Designing a minibinder against the ribonuclease P protein

The target is the protein component of ribonuclease P from Sediminitomix flava, part of the enzyme that trims precursor tRNAs. Its site is a face of beta strands, bordered by loops and helices rich in lysine and arginine.

Target sequence: MFTEGSSVFSYPFKLYYLPSSQSSETTSFVYPEFLVSVSKRNFKHAVDRNRIKRMIRENYRLHKAILEESGTSLHAIGVVYVGKKIEPFDLMDRKLRKLLYTLGEKA

Starting binder, a helical design of 90 residues: QKKKKKKKLKALKKKKKKKGGEEEEEELEELELLEELSEEERIFYAFFIFLMRMIVALKRSKKLSRKERERMIKSLREFAKKFEEKLDSQ

Computed backbone of the complex, before any changes:
Amino acid sequence: MFTEGSSVFSYPFKLYYLPSSQSSETTSFVYPEFLVSVSKRNFKHAVDRNRIKRMIRENYRLHKAILEESGTSLHAIGVVYVGKKIEPFDLMDRKLRKLLYTLGEKA
Amino acid sequence: QKKKKKKKLKALKKKKKKKGGEEEEEELEELELLEELSEEERIFYAFFIFLMRMIVALKRSKKLSRKERERMIKSLREFAKKFEEKLDSQ
């Protein structure tokens, strides 16, 4: 049977994805739907959670071209922030890039 | 199924303590995270995955116009945000 869910992990991110079976059909690349969630367990204040969401969206915006460059076709990406503190932007940058490259290898 | 997963987790922790590599430390962190999840968090992650599948189903619909699909996807994204906030309010 198929997997119960497709995911990759690199702290502080748990990334879920839905592969596309139609990557050979288009003449232009289509970016996946992108969703972000932050675990409430570690962040009780909405301001902190919203800050984390903005940092993740910015990192994705800066690096999503990795998916196009590798020809990685996905219907959707969902990122859950499971970190216990707000990590520095540079750390989030490295970790999200690592996950995007990993998707290129698996998808 | 929960008991089998817990047994596998314990075996993996024992193995990984001996190695200590970066990639294996991340796998241990993931396993510890999964063990610590509350039932509310497990429900939310299942719902999050379900929402992703719903958005994809809408994008692939042949019966809806492009505008209708975009509107419904936007509504689903807004619902997911509200649902997450509702769980967080407790």

Every structure and binding outcome here is a computer prediction, and none has been measured. Each variant is built on and compared with the baseline, the best design so far.

1. Glu36Asp shortens an acid in the binder's helix 2 that only grazes the target's Arg41. Is that a gain, a loss or a wash? A predicted wash, so the baseline stays. Aspartate keeps both the charge and the glancing contact, which probably leaves little to change.

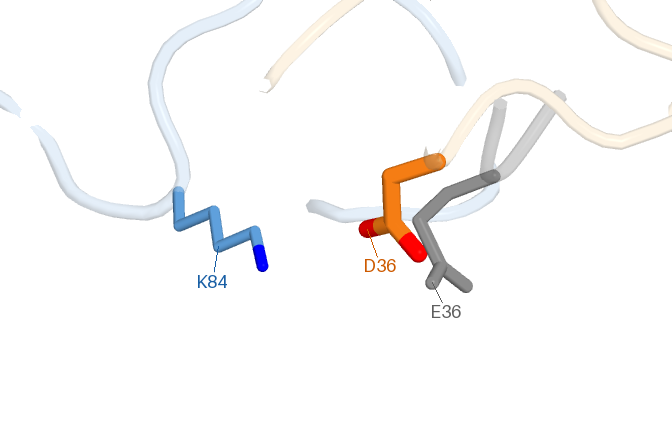
Glu36Asp near the target's Lys84, with the old side chain gray, the new one orange and target residues blue, as in all the close-ups. These views use one predicted model apiece and draw its polar contacts as dashes; only those that persist from model to model count as bonds in the text.

2. In helix 3, Ile49 rests against the target's Tyr16. Does Ile49Leu make a better binder? No, a worse one by prediction, and it is dropped. The variant has no reliable placement on the target. Leucine is the same size but branches farther from the backbone, so shape may matter here.

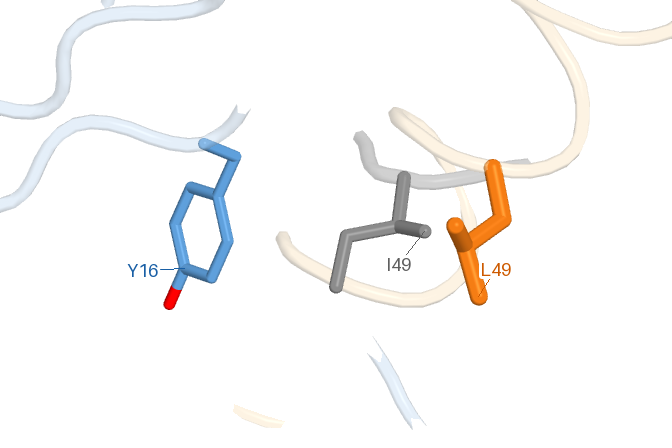
Ile49Leu and the target's Tyr16, with the variant laid onto the earlier design's pose.

3. Met52, in helix 3, spreads across the target's Tyr16, Tyr17, Leu18, Ala76, Ile77 and Gly78. Should we expect Met52Val to boost binding? Yes, a boost is predicted, and this becomes the baseline. Valine touches only Tyr16 and Ala76, but the binder's Ile55 now reaches Ala76 and its Lys59 reaches His75. A compact side chain may let the whole helix settle closer.

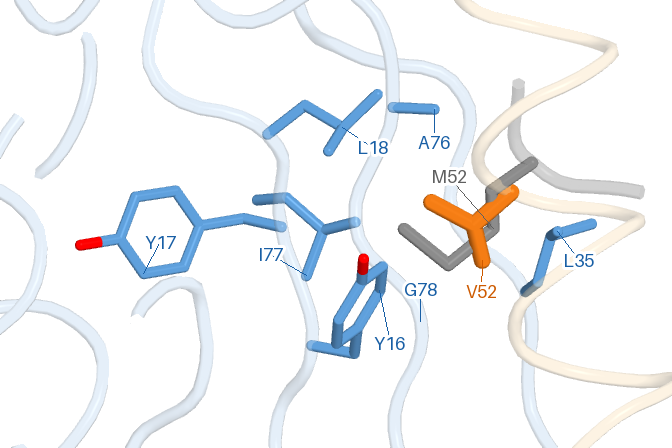
Met52Val among the target's Tyr16, Leu18, Ala76 and Gly78.

4. Glu24Ile/Glu26Asp alters helix 2. Glu24 has no lasting target contact, while Glu26 touches the target's Phe9, hydrogen-bonds to Ser10 and pairs with Lys95 and Lys98. What is the likely effect? A predicted gain, and both edits are carried forward.

Ile24 also stays clear of the target. Asp26 lies against Phe9, Ser10 and Tyr11 and keeps the Lys95 salt bridge. Elsewhere, the binder's Glu22 and Glu29 gain bridges to Arg94 and Lys84, and its Phe48 meets Tyr16. The shorter acid may fit more snugly, but neither edit is tested alone.

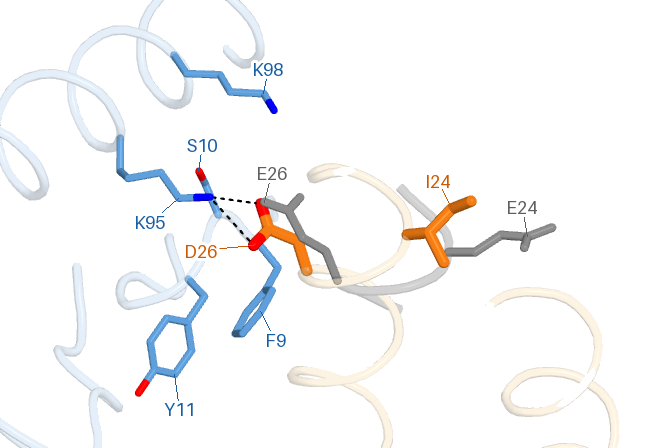
Glu24Ile/Glu26Asp with the target's Phe9, Ser10, Tyr11, Lys95 and Lys98.

5. Leu33 in helix 2 touches the target's Val82, and Phe48 in helix 3 covers Tyr16, Leu35 to Ser37 and Gly78 to Val80. Is Leu33Val/Phe48Leu a gain, a loss or a wash? A predicted loss, so neither edit is kept. Val33 still touches Val82, but Leu48 reaches only Leu35 and Gly78. Binder salt bridges to Glu33 and Lys98 also go, though hydrogen bonds to Ser39 and His75 appear. Losing the broad ring is a plausible cause, but the edits are not separated.

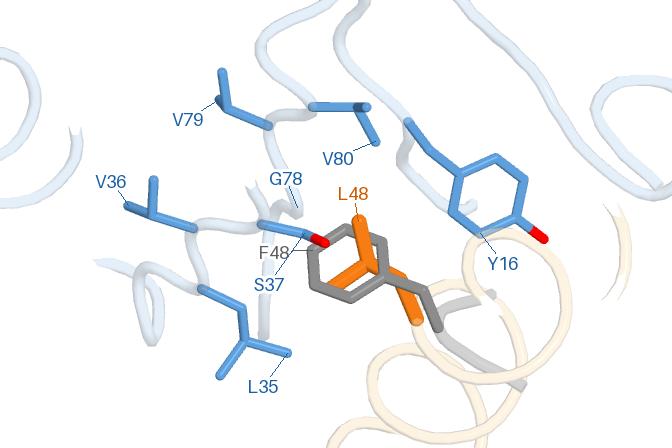
Phe48Leu over the target's Tyr16, Leu35, Ser37, Gly78 and Val80.

6. Glu22 in helix 2 pairs with the target's Arg94, Lys95 and Lys98, and the backbone of Leu87 in helix 4 hydrogen-bonds to Lys40. Does Glu22Lys/Leu87Phe improve the binder? No, it is predicted to be far worse, and is discarded. Neither new residue holds a contact, and the binder's Asp26 slips off Phe9 and Ser10. Lysine facing a positive patch should be repelled, though Phe87 may share the blame.

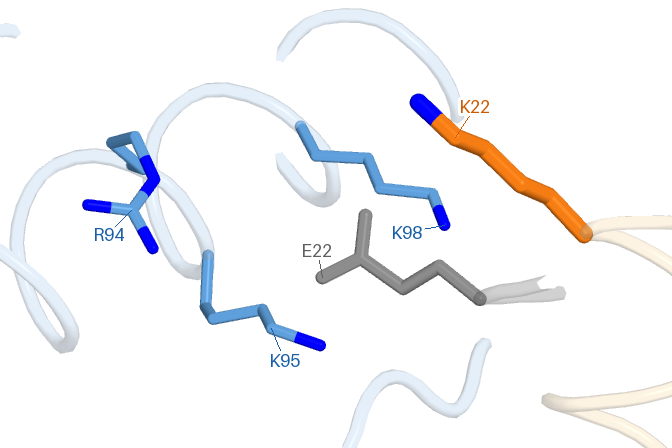
Glu22Lys beside the target's Arg94, Lys95 and Lys98.

7. Arg60, in helix 3, leans on the target's His75 and hydrogen-bonds to the backbone of Pro19. Should we expect a boost from Arg60Glu? No, the prediction is about the same, and arginine stays. Glutamate keeps the His75 contact and bonds to Ser21 instead, perhaps an even trade.

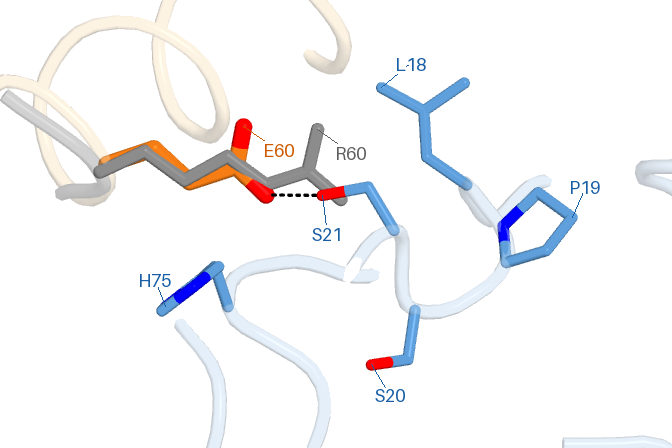
Arg60Glu near the target's Pro19, Ser21 and His75.

8. Ala46 sits in helix 3 with no steady hold on the target. What is the likely effect of Ala46Met? No real change is predicted, and the edit is not kept. Methionine finds no partner either, so its extra bulk apparently goes unused.

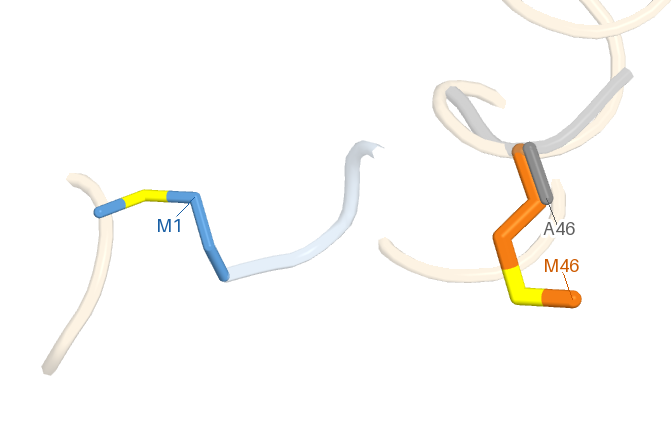
Ala46Met with the target's Met1.

9. Asp88, in helix 4, forms salt bridges with the target's Lys40 and Arg49. Is Asp88Glu a gain, a loss or a wash? It computes as a wash, leaving the baseline unchanged. Glutamate touches both residues and still bridges to Arg49, suggesting that either acid can serve.

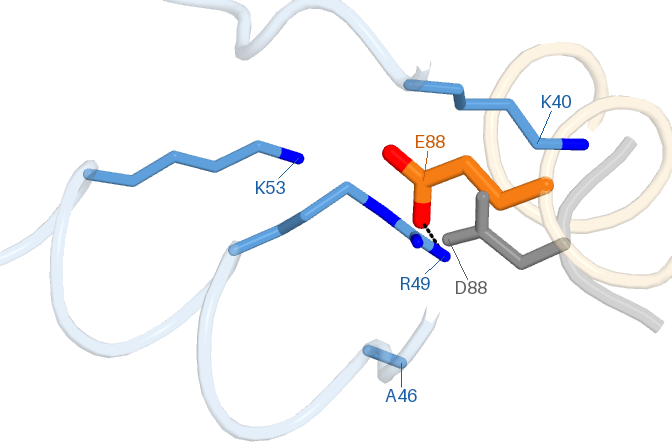
Asp88Glu among the target's Lys40, Arg49 and Lys53.

10. Phe44, in helix 3, lies against the target's Ser37. Does Phe44Val make a better binder? No, a much worse one by prediction, so phenylalanine stays. The variant cannot be docked with confidence. Valine may leave a gap over the strands, although that modest contact hardly explains so large a drop.

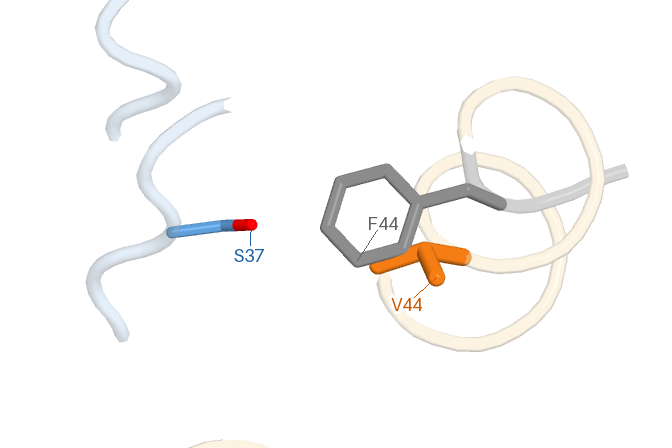
Phe44Val beside the target's Ser37.

11. Val52 in helix 3 touches the target's Ala76, and Ile73 in helix 4 touches its Glu33. Should we expect Val52Leu/Ile73Arg to boost binding? No, a steep decline is predicted, and both are dropped. No dependable pose emerges. Leucine may crowd a spot where valine outdoes methionine, or arginine may disturb the packing of helix 4; this variant cannot tell us which.

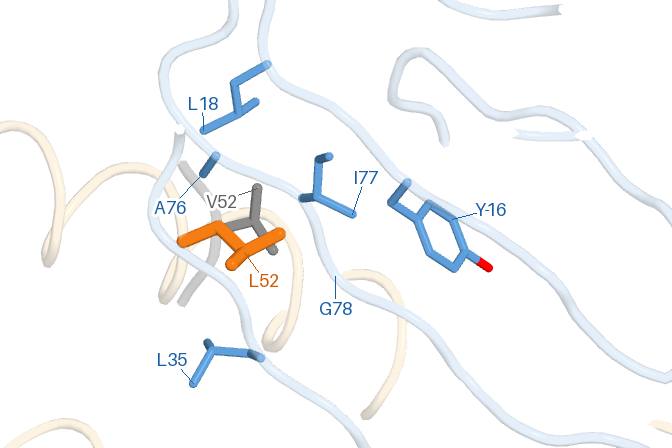
Val52Leu among the target's Tyr16, Leu18, Leu35 and Ala76.

12. Glu29, in helix 2, touches the target's Phe9 and Tyr11 and forms a salt bridge with Lys84. What is the likely effect of Glu29Tyr? A gain in predicted binding, and we have a new baseline. Tyrosine lies against Phe9, Tyr11, Val82 and Lys84 and hydrogen-bonds to the backbone of Val82. That wider fit seems to outweigh losing both its own salt bridge and the one from the binder's Glu22 to Lys98.

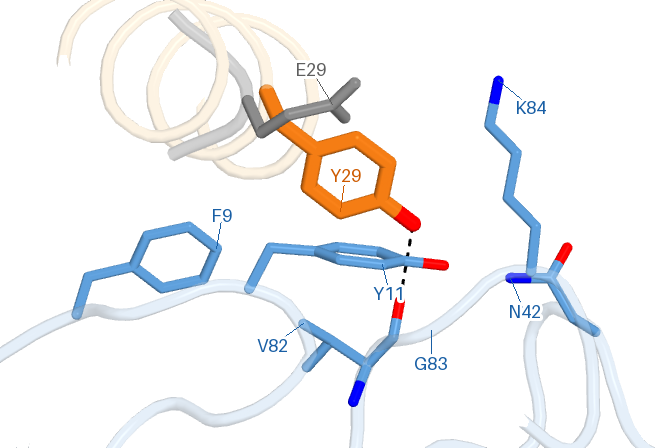
Glu29Tyr among the target's Phe9, Tyr11, Val82 and Lys84.

13. Tyr45, in helix 3, presses on the target's Tyr16 and Val80. Is Tyr45His a gain, a loss or a wash? A predicted loss, so tyrosine stays. Histidine still touches Val80 and hydrogen-bonds to Tyr16, while the binder's Phe44 leaves Ser39. The smaller, more polar ring probably covers this hydrophobic patch less well.

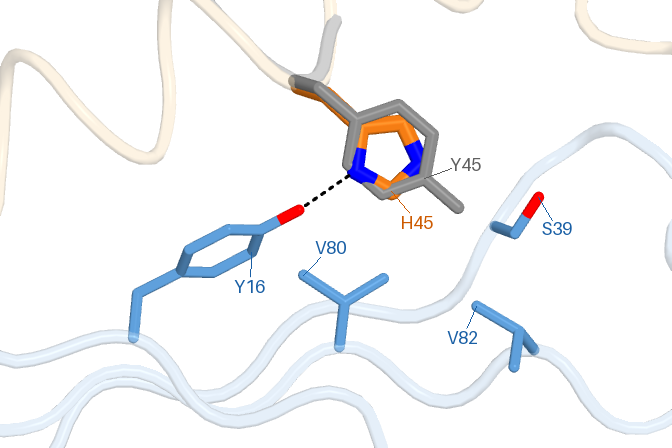
Tyr45His with the target's Tyr16, Ser39 and Val80.

14. Asp88Asn replaces the helix 4 acid that pairs with the target's Lys40 and Arg49. Does it make a better binder? No, the prediction is far worse, and it is rejected. The complex has no trustworthy pose. Asparagine has nearly the same shape but no charge; since glutamate is tolerated, the negative charge appears to be what counts.

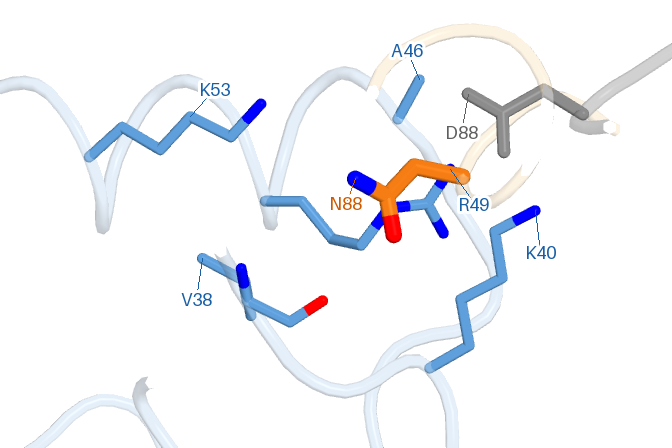
Asp88Asn near the target's Lys40 and Arg49, with the variant laid onto the earlier design's pose.

15. Tyr29 in helix 2 spans the target's Phe9, Tyr11, Val82 and Lys84, while Phe48 in helix 3 covers the central strands. Should we expect a boost from Tyr29His/Phe48Leu? No, a decline is predicted, and the baseline holds. His29 keeps only Phe9 and Tyr11, losing the hydrogen bond to Val82, and Leu48 gives up Val36, Ser37 and Val79. Both variants containing Leu48 fare worse, which hints that the ring matters, but each carries a second edit.

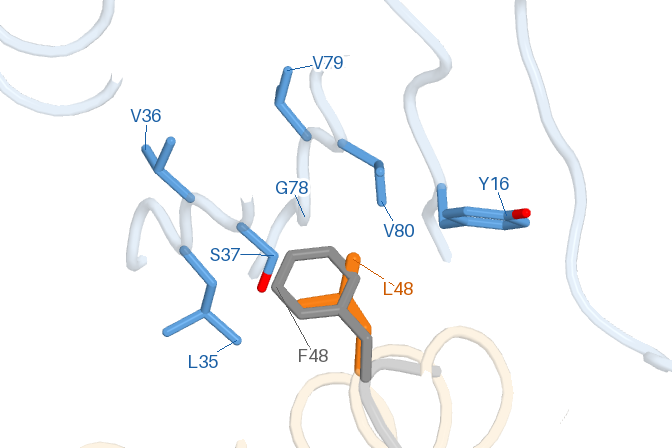
Phe48Leu over the target's Tyr16, Leu35 to Ser37 and Gly78 to Val80.

16. On the baseline that now carries Tyr29, Arg60 in helix 3 still meets the target's Pro19 backbone and His75. What is the likely effect of Arg60Glu here? No real change is predicted, and arginine remains. Glutamate touches only His75, and the binder's Val52 loses Ala76. Neither the charge nor the hydrogen bond at position 60 seems decisive.

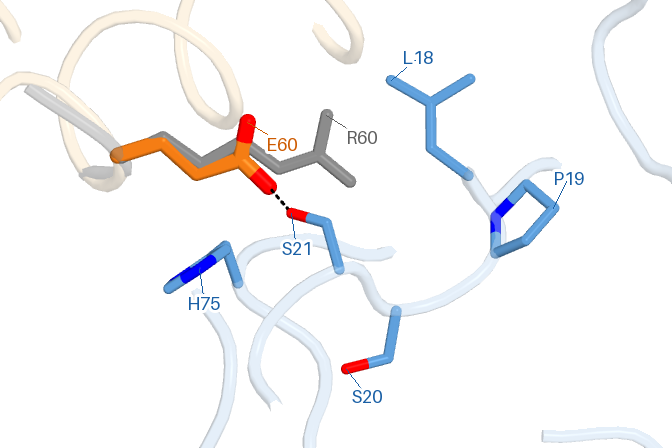
Arg60Glu with the target's Leu18, Pro19, Ser21 and His75.

17. Glu84, in helix 4, forms a salt bridge with the target's Lys53. Is Glu84Tyr a gain, a loss or a wash? A large predicted loss, so it is set aside. The binder's placement becomes uncertain. A bulky, neutral ring cannot make that bridge and may fit poorly among the basic residues.

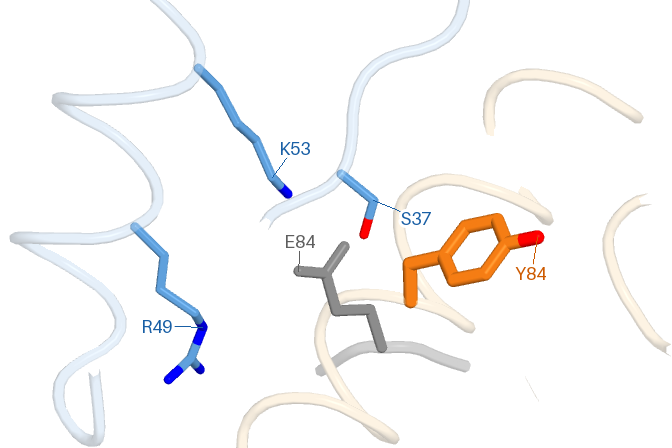
Glu84Tyr near the target's Ser37, Arg49 and Lys53, with the variant laid onto the earlier design's pose.

18. The binder's Glu41, in helix 3, pairs with the target's Arg41. Does Glu41Tyr make a better binder? No, it is predicted to be much worse, and glutamate stays. No convincing pose is found. The lost charge pair is a likely reason, though the ring's bulk could contribute.

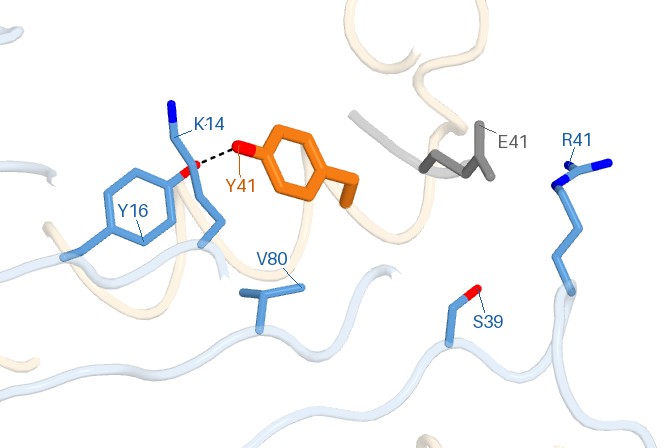
Glu41Tyr among the target's Lys14, Tyr16, Ser39 and Arg41.

The best design is variant 12, carrying Glu24Ile/Glu26Asp/Glu29Tyr/Met52Val. It is predicted to bind far better than the start, with a confidently modelled interface.

Final sequence: QKKKKKKKLKALKKKKKKKGGEEIEDELYELELLEELSEEERIFYAFFIFLVRMIVALKRSKKLSRKERERMIKSLREFAKKFEEKLDSQ

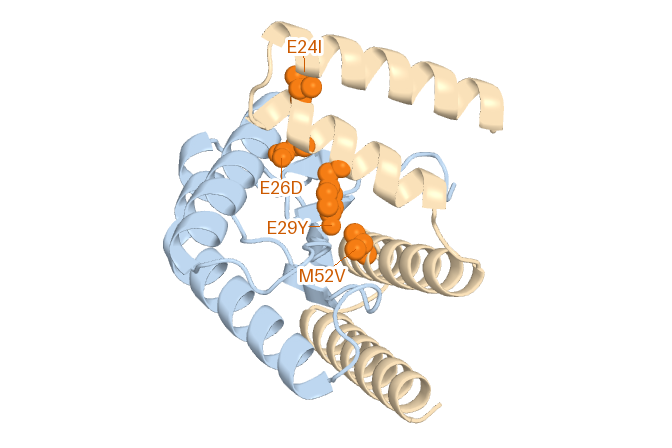
The whole final complex, with the target pale blue, the binder pale orange and side chains that differ from the start as orange spheres.

What, then, does this target want? Over its strands, the predictions favor a hydrophobic face on the binder's helix 3: large aromatics at 44, 45 and probably 48, isoleucine at 49 and a compact valine at 52. In helix 2, they favor tyrosine at 29, against the target's Phe9, Tyr11 and Val82.

Around that core, they favor binder acids facing basic target residues: Glu41 at Arg41, Glu84 at Lys53, and either acid at 88 near Lys40 and Arg49. Glu22 and Asp26, near Lys95, probably help too, though that evidence comes from paired edits. Binder positions 36, 46 and 60 tolerate the changes tried without gaining from them. The predictions argue against shrinking the aromatics, adding bulk at 52, or removing the charge from those salt-bridging acids, with position 29 the exception where a well-fitted ring does better.